The target is a CarD-like/TRCF RNAP-interacting domain-containing protein from Ruminococcus: MKYNIGEHVVYCSGEICLVDSIVKRSFDGINEIEYYKLIPISTNKSSYYIPCKNCKAKVRNLLTKEEIYELIDEMPNMSVQWCEDKNKRKILFHSVLRSDDYHKLIEMMHSIYVQRESQREKGKKLLAADERAMNDAERMIHQEFAFVLGISENKVEEFIEERLCK

The starting design is a 74-residue minibinder: MEPKLRVEIETDEKGRITAVIIVGNQDADKLEPVLEKVLRAWSSYSLEEKEEKKRRLEELREAGSAEELLALLR

Modelled complex:
């Protein structure tokens, strides 16, 4: 699948990027290779140069509005599982954050939310690593949902709540 | 405090470049010559040298200039 100049894509770190240009360069001195030049929308101080061939390992299309609506509608039915071993859980969360699988990401967020409430009832707090995983997941969802839906990032949670109450 | 100039190179298991990431420079357009020099030098490295250069670039992280970065890639 090829991306066009002026299109937006998601880089594997979760950043939304503009396809600014396609550049032709050589790394072996013999063959010229085309690269997408990507510029994150959050800053103009970074440039990502991704070979056009096999770029699917580094970039993907944005979700469509329909895909976002489907994800939101499925949230009440998604499973909640909590791994009690903190080291295994840290590895799992890192894997989910890098997976491009928003079902798993939302399931992870829900499990953290449930655990946070359970710990609060006991007068305890989540581990810092668990809070960081939640914050990272929220940032990814808020950025992409807001961009695709055309709303402010701080309105994403309200939008989700409103849709779930229908 | 503004971020320092940084270049990260990602490769597959055969040492082929899968991404070049340039961060922390106000004038990203001034870095296209840097990209070109990186790519030309990269083709001359053995797989072992490529891994060493990736490590050195990662350790640098706070280069003050493109010239400093390019010195690492010689």
């Amino acid at each position: 699948m090829k991306y066009n100049i002026g299109e937006h894509v998601v880089y594997c770190s979760g950043e939304i990027c503009l396809v600014d240009s396609i550049v032709k360069r050589s790394f072996d001195g013999i063959n010229e290779i085309e690269y997408y030049k990507l510029i994150p929308i959050s800053t103009n101080k970074s440039s990502y140069y991704i070979p056009c061939k096999n770029c699917k390992a580094k970039v993907r299309n944005l979700l469509t509005k329909e895909e976002i609506y489907e994800l939101i509608d499925e949230m009440p039915n998604m499973s909640v599982q909590w791994c009690e071993d903190k080291n295994k859980r840290k590895i799992l969360f890192h894997s989910v954050l890098r997976s491009d699988d928003y079902h798993k990401l939302i399931e992870m967020m829900h499990s953290i939310y449930v655990q946070r409430e359970s710990q609060r009832e006991k007068g305890k707090k989540l581990l810092a690593a668990d809070e960081r995983a939640m914050n990272d997941a929220e940032r990814m969802i808020h950025q992409e949902f807001a961009f695709v839906l055309g709303i402010s990032e701080n309105k994403v949670e309200e939008f989700i709540e409103e849709r779930l109450c229908k | 405090m503004e971020p320092k100039l940084r270049v990260e190179i990602e490769t597959d298991e055969k040492g082929r470049i899968t991404a070049v990431i340039i961060v922390g420079n106000q004038d990203a357009d001034k870095l296209e010559p840097v990209l070109e020099k990186v790519l030309r030098a990269w083709s001359s490295y053995s797989l072992e040298e490529k891994e060493e250069k990736k490590r050195r670039l990662e350790e640098l992280r706070e280069a003050g200039s493109a010239e400093e970065l390019l010195a690492l890639l010689r």

At the site, the binder's second strand pairs with the target backbone, joining binder Val20, Ile22 and Gly24 to target Tyr49, Ser47 and Lys45. The binder's first helix covers target Arg25, Phe27, Tyr35 and Tyr49, while its Glu10 and Glu32 form salt bridges. All structures and binding effects are computational predictions, not experimental measurements. Each mutant is made from, and compared with, the best binder so far, called the incumbent.

Introduce glycine 24 to leucine with leucine 35 to isoleucine, and the result is a steep decline in predicted binding. In the incumbent, Gly24 bonds to the backbone of target Lys45, and Leu35 rests against target Tyr49. The mutant cannot be placed reliably, so neither edit can be singled out.

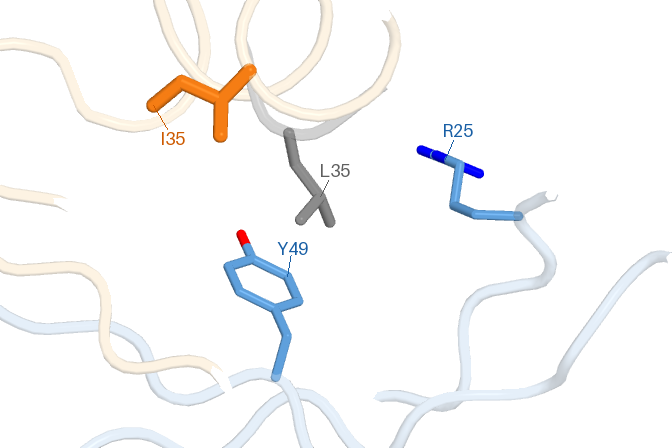
Leucine 35 to isoleucine is overlaid on the earlier pose, with the old side chain gray, the new one orange, and target Arg25 and Tyr49 blue. The close-ups each come from a single predicted structure, whose polar contacts are dashed; the text counts only contacts that most of the models share.

Swapping valine 20 to methionine and serine 43 to leucine is expected to leave a weaker binder. Met20 keeps the backbone bond to target Tyr49 and reaches target Phe27, but Leu43 loses serine's hydrogen bond and packing with Phe27. The binder shifts, gaining a salt bridge from its Asp29 to target Arg25 while its Leu35 and Leu39 lose packing.

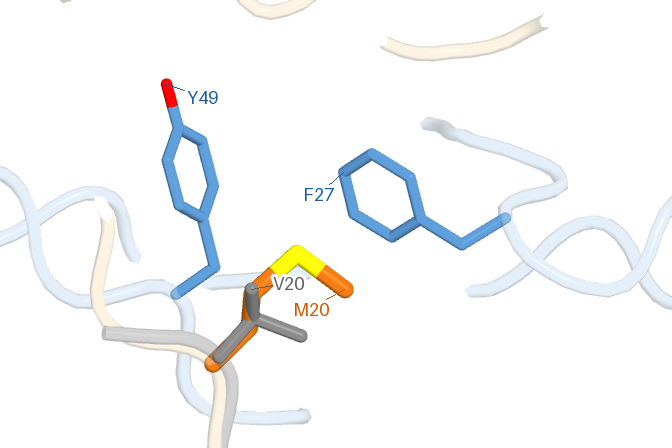
Valine 20 to methionine is shown with target Phe27 and Tyr49.

For the mutant combining glutamate 10 to methionine and valine 23 to proline, computed binding strength is far lower than for the incumbent. No dependable pose emerges. Methionine cannot reproduce the salt bridge to target Lys58, and although binder Val23 only grazes the target, proline there may distort the pairing strand.

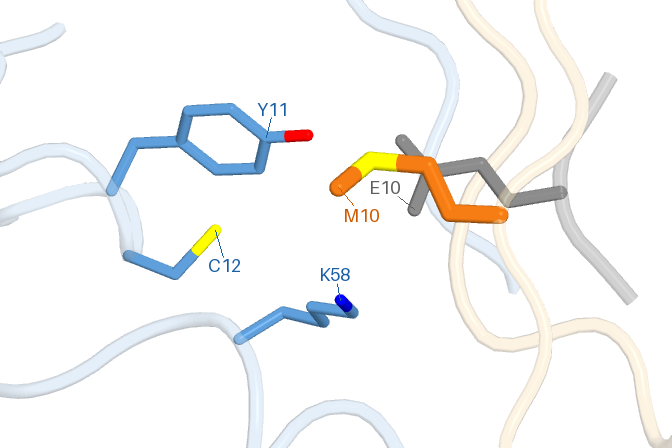
Glutamate 10 to methionine is shown with target Tyr11, Cys12 and Lys58.

Introduce leucine 35 to phenylalanine with alanine 41 to leucine, and predicted binding improves, making this mutant the incumbent. Where Leu35 meets target Tyr49, the larger ring also reaches target Val23 and Tyr35, and binder Glu36 gains a salt bridge to target Arg25. Position 41 makes no lasting contact in either form, so better filling of this aromatic patch is a plausible cause, though the edits are not separated.

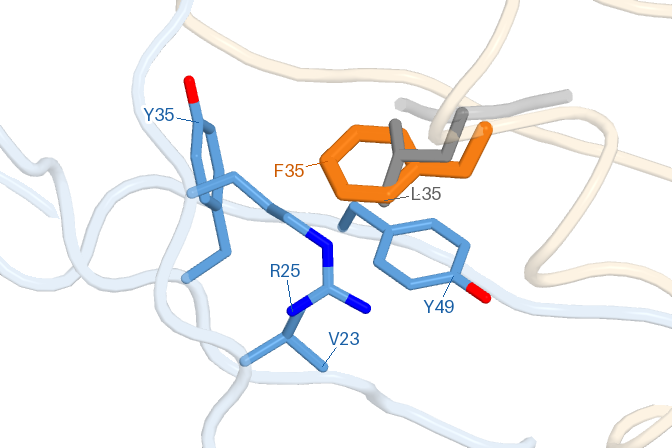
Leucine 35 to phenylalanine is shown with target Val23, Arg25, Tyr35 and Tyr49.

Swapping isoleucine 17 to glutamate and valine 20 to methionine is predicted to leave a much weaker binder. In the incumbent, Ile17 brushes target Pro51 and Val20 pairs with target Tyr49. Adding charge and length here may unsettle the strand, but the mutant's placement is too uncertain to tell.

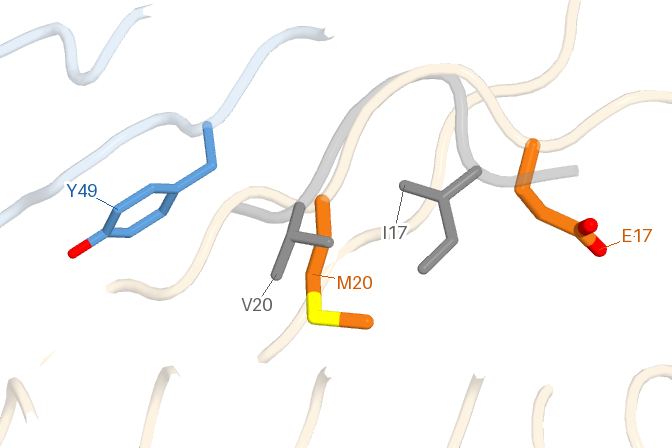
Valine 20 to methionine and isoleucine 17 to glutamate are overlaid on the earlier pose beside target Tyr49.

With isoleucine 21 to leucine and glutamine 26 to lysine, modelled binding seems level with the incumbent, which stays. Leu21 lies against target Tyr48 as isoleucine does, suggesting that either aliphatic shape serves. Lys26, like glutamine, only skims target Asn44 and Lys45.

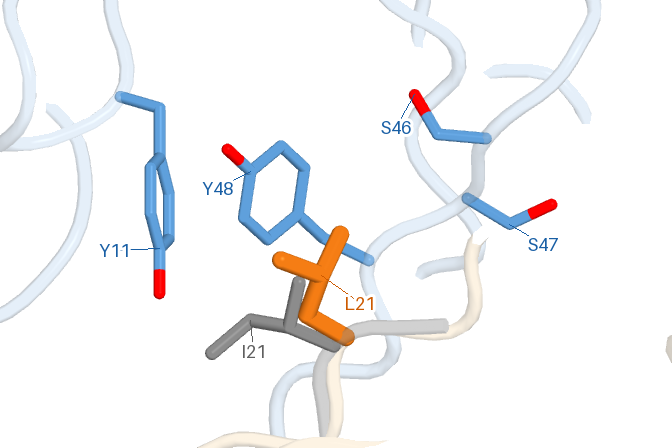
Isoleucine 21 to leucine is shown with target Tyr11, Ser46, Ser47 and Tyr48.

Introduce alanine 19 to isoleucine with alanine 28 to isoleucine, and predicted binding falls sharply. The incumbent's Ala19 touches target Lys58, while its Ala28 sits against target Ile39 and bonds to the backbone of target Asn44. Branched side chains may crowd these close approaches, although there is no reliable pose to confirm it.

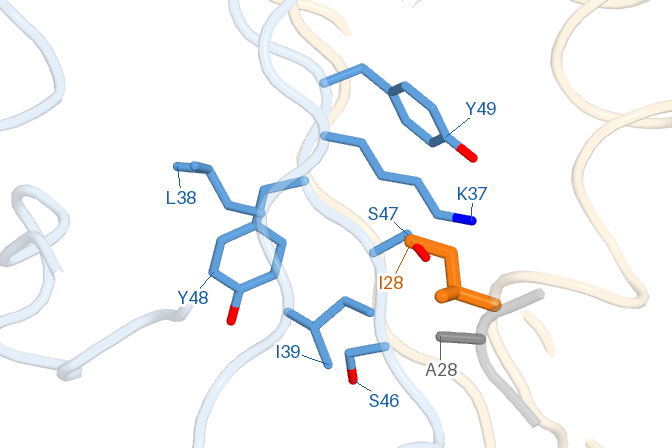
Alanine 28 to isoleucine is overlaid on the earlier pose near target Lys37, Ile39 and Ser46 to Tyr49.

Swapping isoleucine 17 to glutamine and glutamine 26 to histidine is expected to leave a far weaker binder, with no settled placement. The original loop residues make only glancing contact, Ile17 with target Pro51 and Gln26 with target Asn44 and Lys45. These contacts do not explain so large a loss.

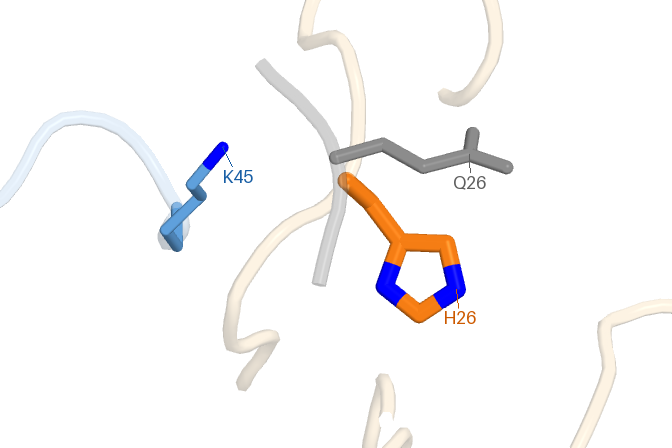
Glutamine 26 to histidine is overlaid on the earlier pose beside target Lys45.

For glutamine 26 to phenylalanine alone, computed binding strength is lower than for the incumbent. The light contact with target Asn44 and Lys45 disappears. Since lysine is tolerated here, this polar edge may be a poor setting for a hydrophobic ring.

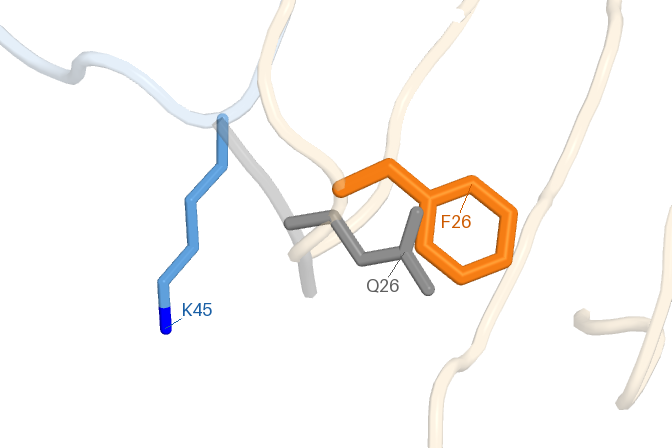
Glutamine 26 to phenylalanine is shown with target Lys45.

Introduce phenylalanine 35 to isoleucine, and the result is a decline in predicted binding. Ile35 still meets target Tyr35 and Tyr49 but misses target Val23, and binder Ser43 slips from target Phe27. New packing elsewhere does not compensate, supporting the inference that the ring's reach matters.

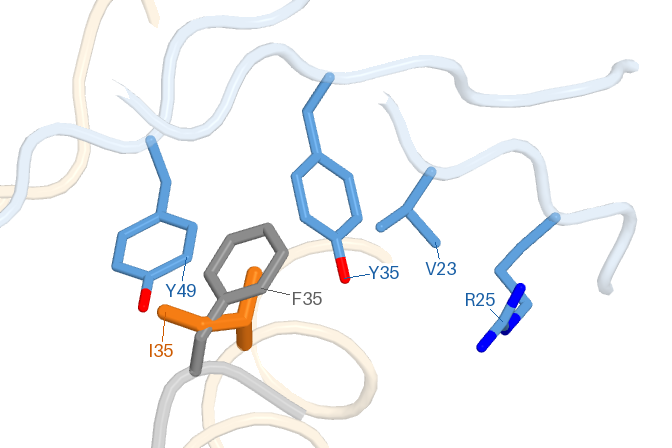
Phenylalanine 35 to isoleucine is shown with target Val23, Arg25, Tyr35 and Tyr49.

Swapping alanine 19 to isoleucine and aspartate 29 to tryptophan is predicted to leave a much weaker binder whose pose is uncertain. The incumbent's Ala19 lies against target Lys58, and its Asp29 grazes target Lys37. This second loss with Ile19 suggests limited room there, though both cases include another edit.

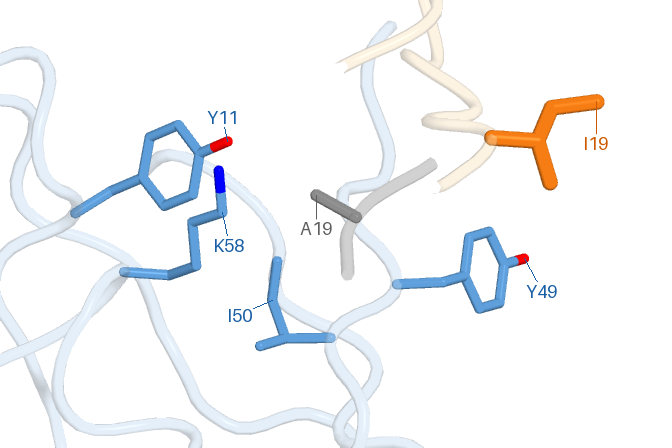
Alanine 19 to isoleucine is overlaid on the earlier pose near target Tyr11, Tyr49, Ile50 and Lys58.

With phenylalanine 35 to leucine and serine 43 to methionine, modelled binding is far below the incumbent's. Leu35 leaves the patch of target Val23, Tyr35 and Tyr49 for target Phe27, while Met43 loses serine's contact with that ring. The salt bridge from binder Glu36 to target Arg25 also breaks, consistent with a displaced helix.

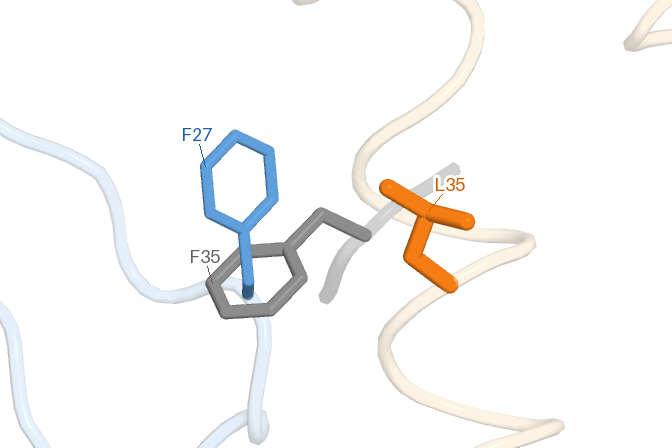
Phenylalanine 35 to leucine is shown beside target Phe27, with the old binder overlaid on the new pose.

Introduce leucine 31 to histidine, and predicted binding improves, giving a new incumbent. His31 preserves leucine's packing against target Ser46 and adds a hydrogen bond to target Ser47, although binder Ala19 loosens from target Lys58. A ring that both packs and hydrogen-bonds appears to suit this polar stretch.

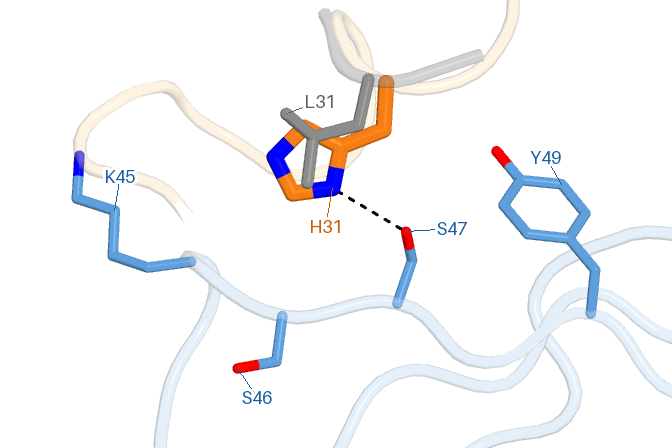
Leucine 31 to histidine is shown with target Lys45, Ser46, Ser47 and Tyr49.

Swapping glycine 24 to serine and arginine 61 to glycine is expected to leave a stronger binder, and both edits are carried forward. Ser24 keeps the backbone bond to target Lys45, and position 61 has no persistent target contact before or after. Serine may stiffen the strand, but the contacts do not account for the gain.

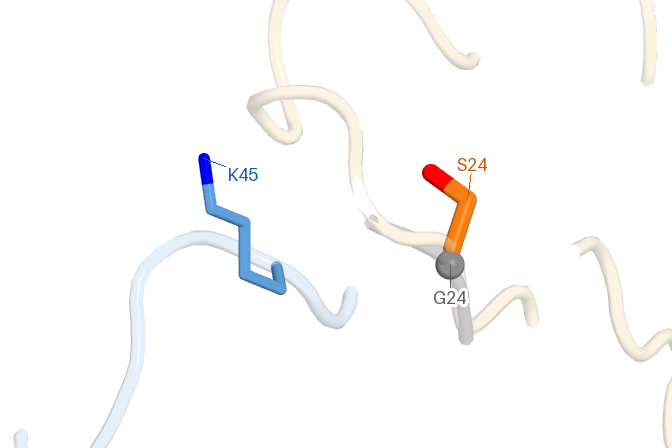
Glycine 24 to serine is shown with target Lys45.

For aspartate 29 to alanine, computed binding seems level with the incumbent, which is retained. Both side chains merely brush target Lys37, so the negative charge probably contributes little.

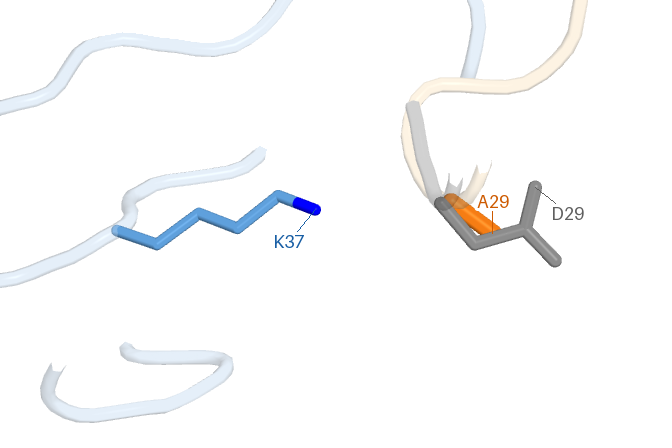
Aspartate 29 to alanine is shown with target Lys37.

Introduce alanine 19 to lysine with valine 20 to histidine, and predicted binding drops steeply. Where alanine makes light contact, Lys19 presses against target Lys58, bringing like charges together. His20 loses valine's backbone bond to target Tyr49. Repulsion and frayed strand pairing could both contribute.

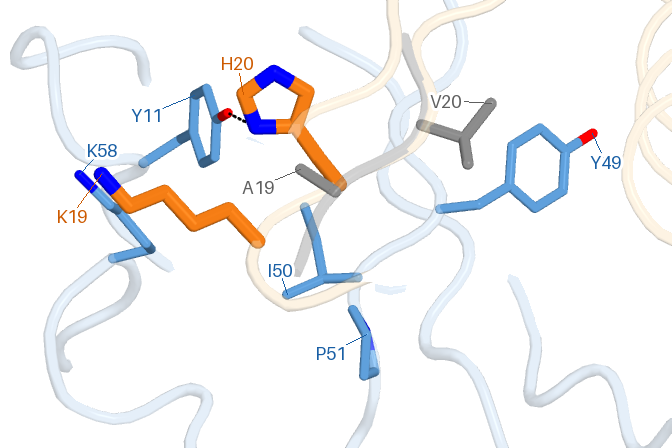
Alanine 19 to lysine and valine 20 to histidine are shown with target Tyr11, Tyr49, Ile50, Pro51 and Lys58.

Swapping alanine 28 to serine and lysine 30 to asparagine is predicted to leave about as good a binder, so the incumbent stands. Ser28 trades packing against target Ile39 for an added hydrogen bond to the backbone of target Asn44, perhaps an even exchange. Position 30 stays out of steady contact, while binder His31 gains packing with target Ser47 and binder Phe35 loses target Val23.

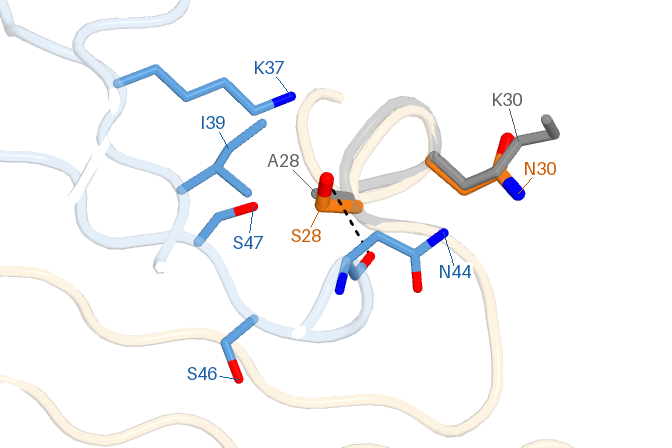
Alanine 28 to serine and lysine 30 to asparagine are shown with target Lys37, Ile39, Asn44, Ser46 and Ser47.

The best design overall carries Ser24, His31, Phe35, Leu41 and Gly61, and is predicted to bind far better than the start: MEPKLRVEIETDEKGRITAVIIVSNQDADKHEPVFEKVLRLWSSYSLEEKEEKKRRLEELGEAGSAEELLALLR

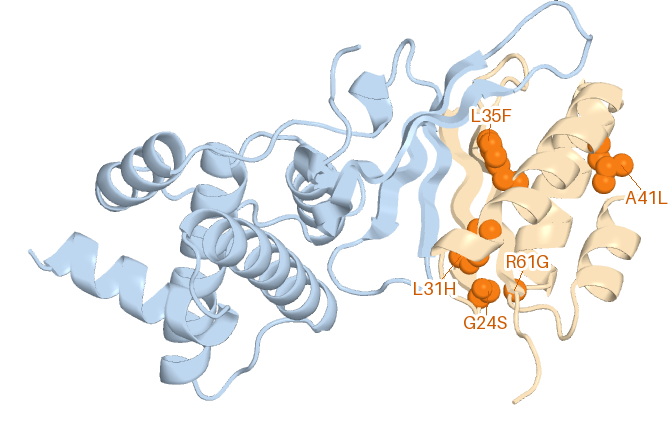
The final complex shows the target in pale blue and the binder in pale orange, with side chains that differ from the start as orange spheres.

The predictions favor a binder whose strand pairs through positions 20, 22 and 24 with target Tyr49, Ser47 and Lys45, with isoleucine or leucine at 21 against target Tyr48. On the helix, they favor phenylalanine at 35 spanning target Val23, Tyr35 and Tyr49, and histidine at 31 bonding to target Ser47. The preferred helix also keeps a small residue at 28, with Leu39 and Ser43 against target Phe27. Acidic binder residues at 10, 27, 32 and 36 complement target Lys58, Lys45, Lys37 and Arg25, respectively.

The predictions disfavor smaller aliphatic residues at binder position 35 and phenylalanine at 26. Less certainly, because the evidence comes from paired edits, they argue against proline in the pairing strand, loss of the acid at 10, polar residues at 17, bulk or positive charge at 19, and larger side chains at 20 or 43.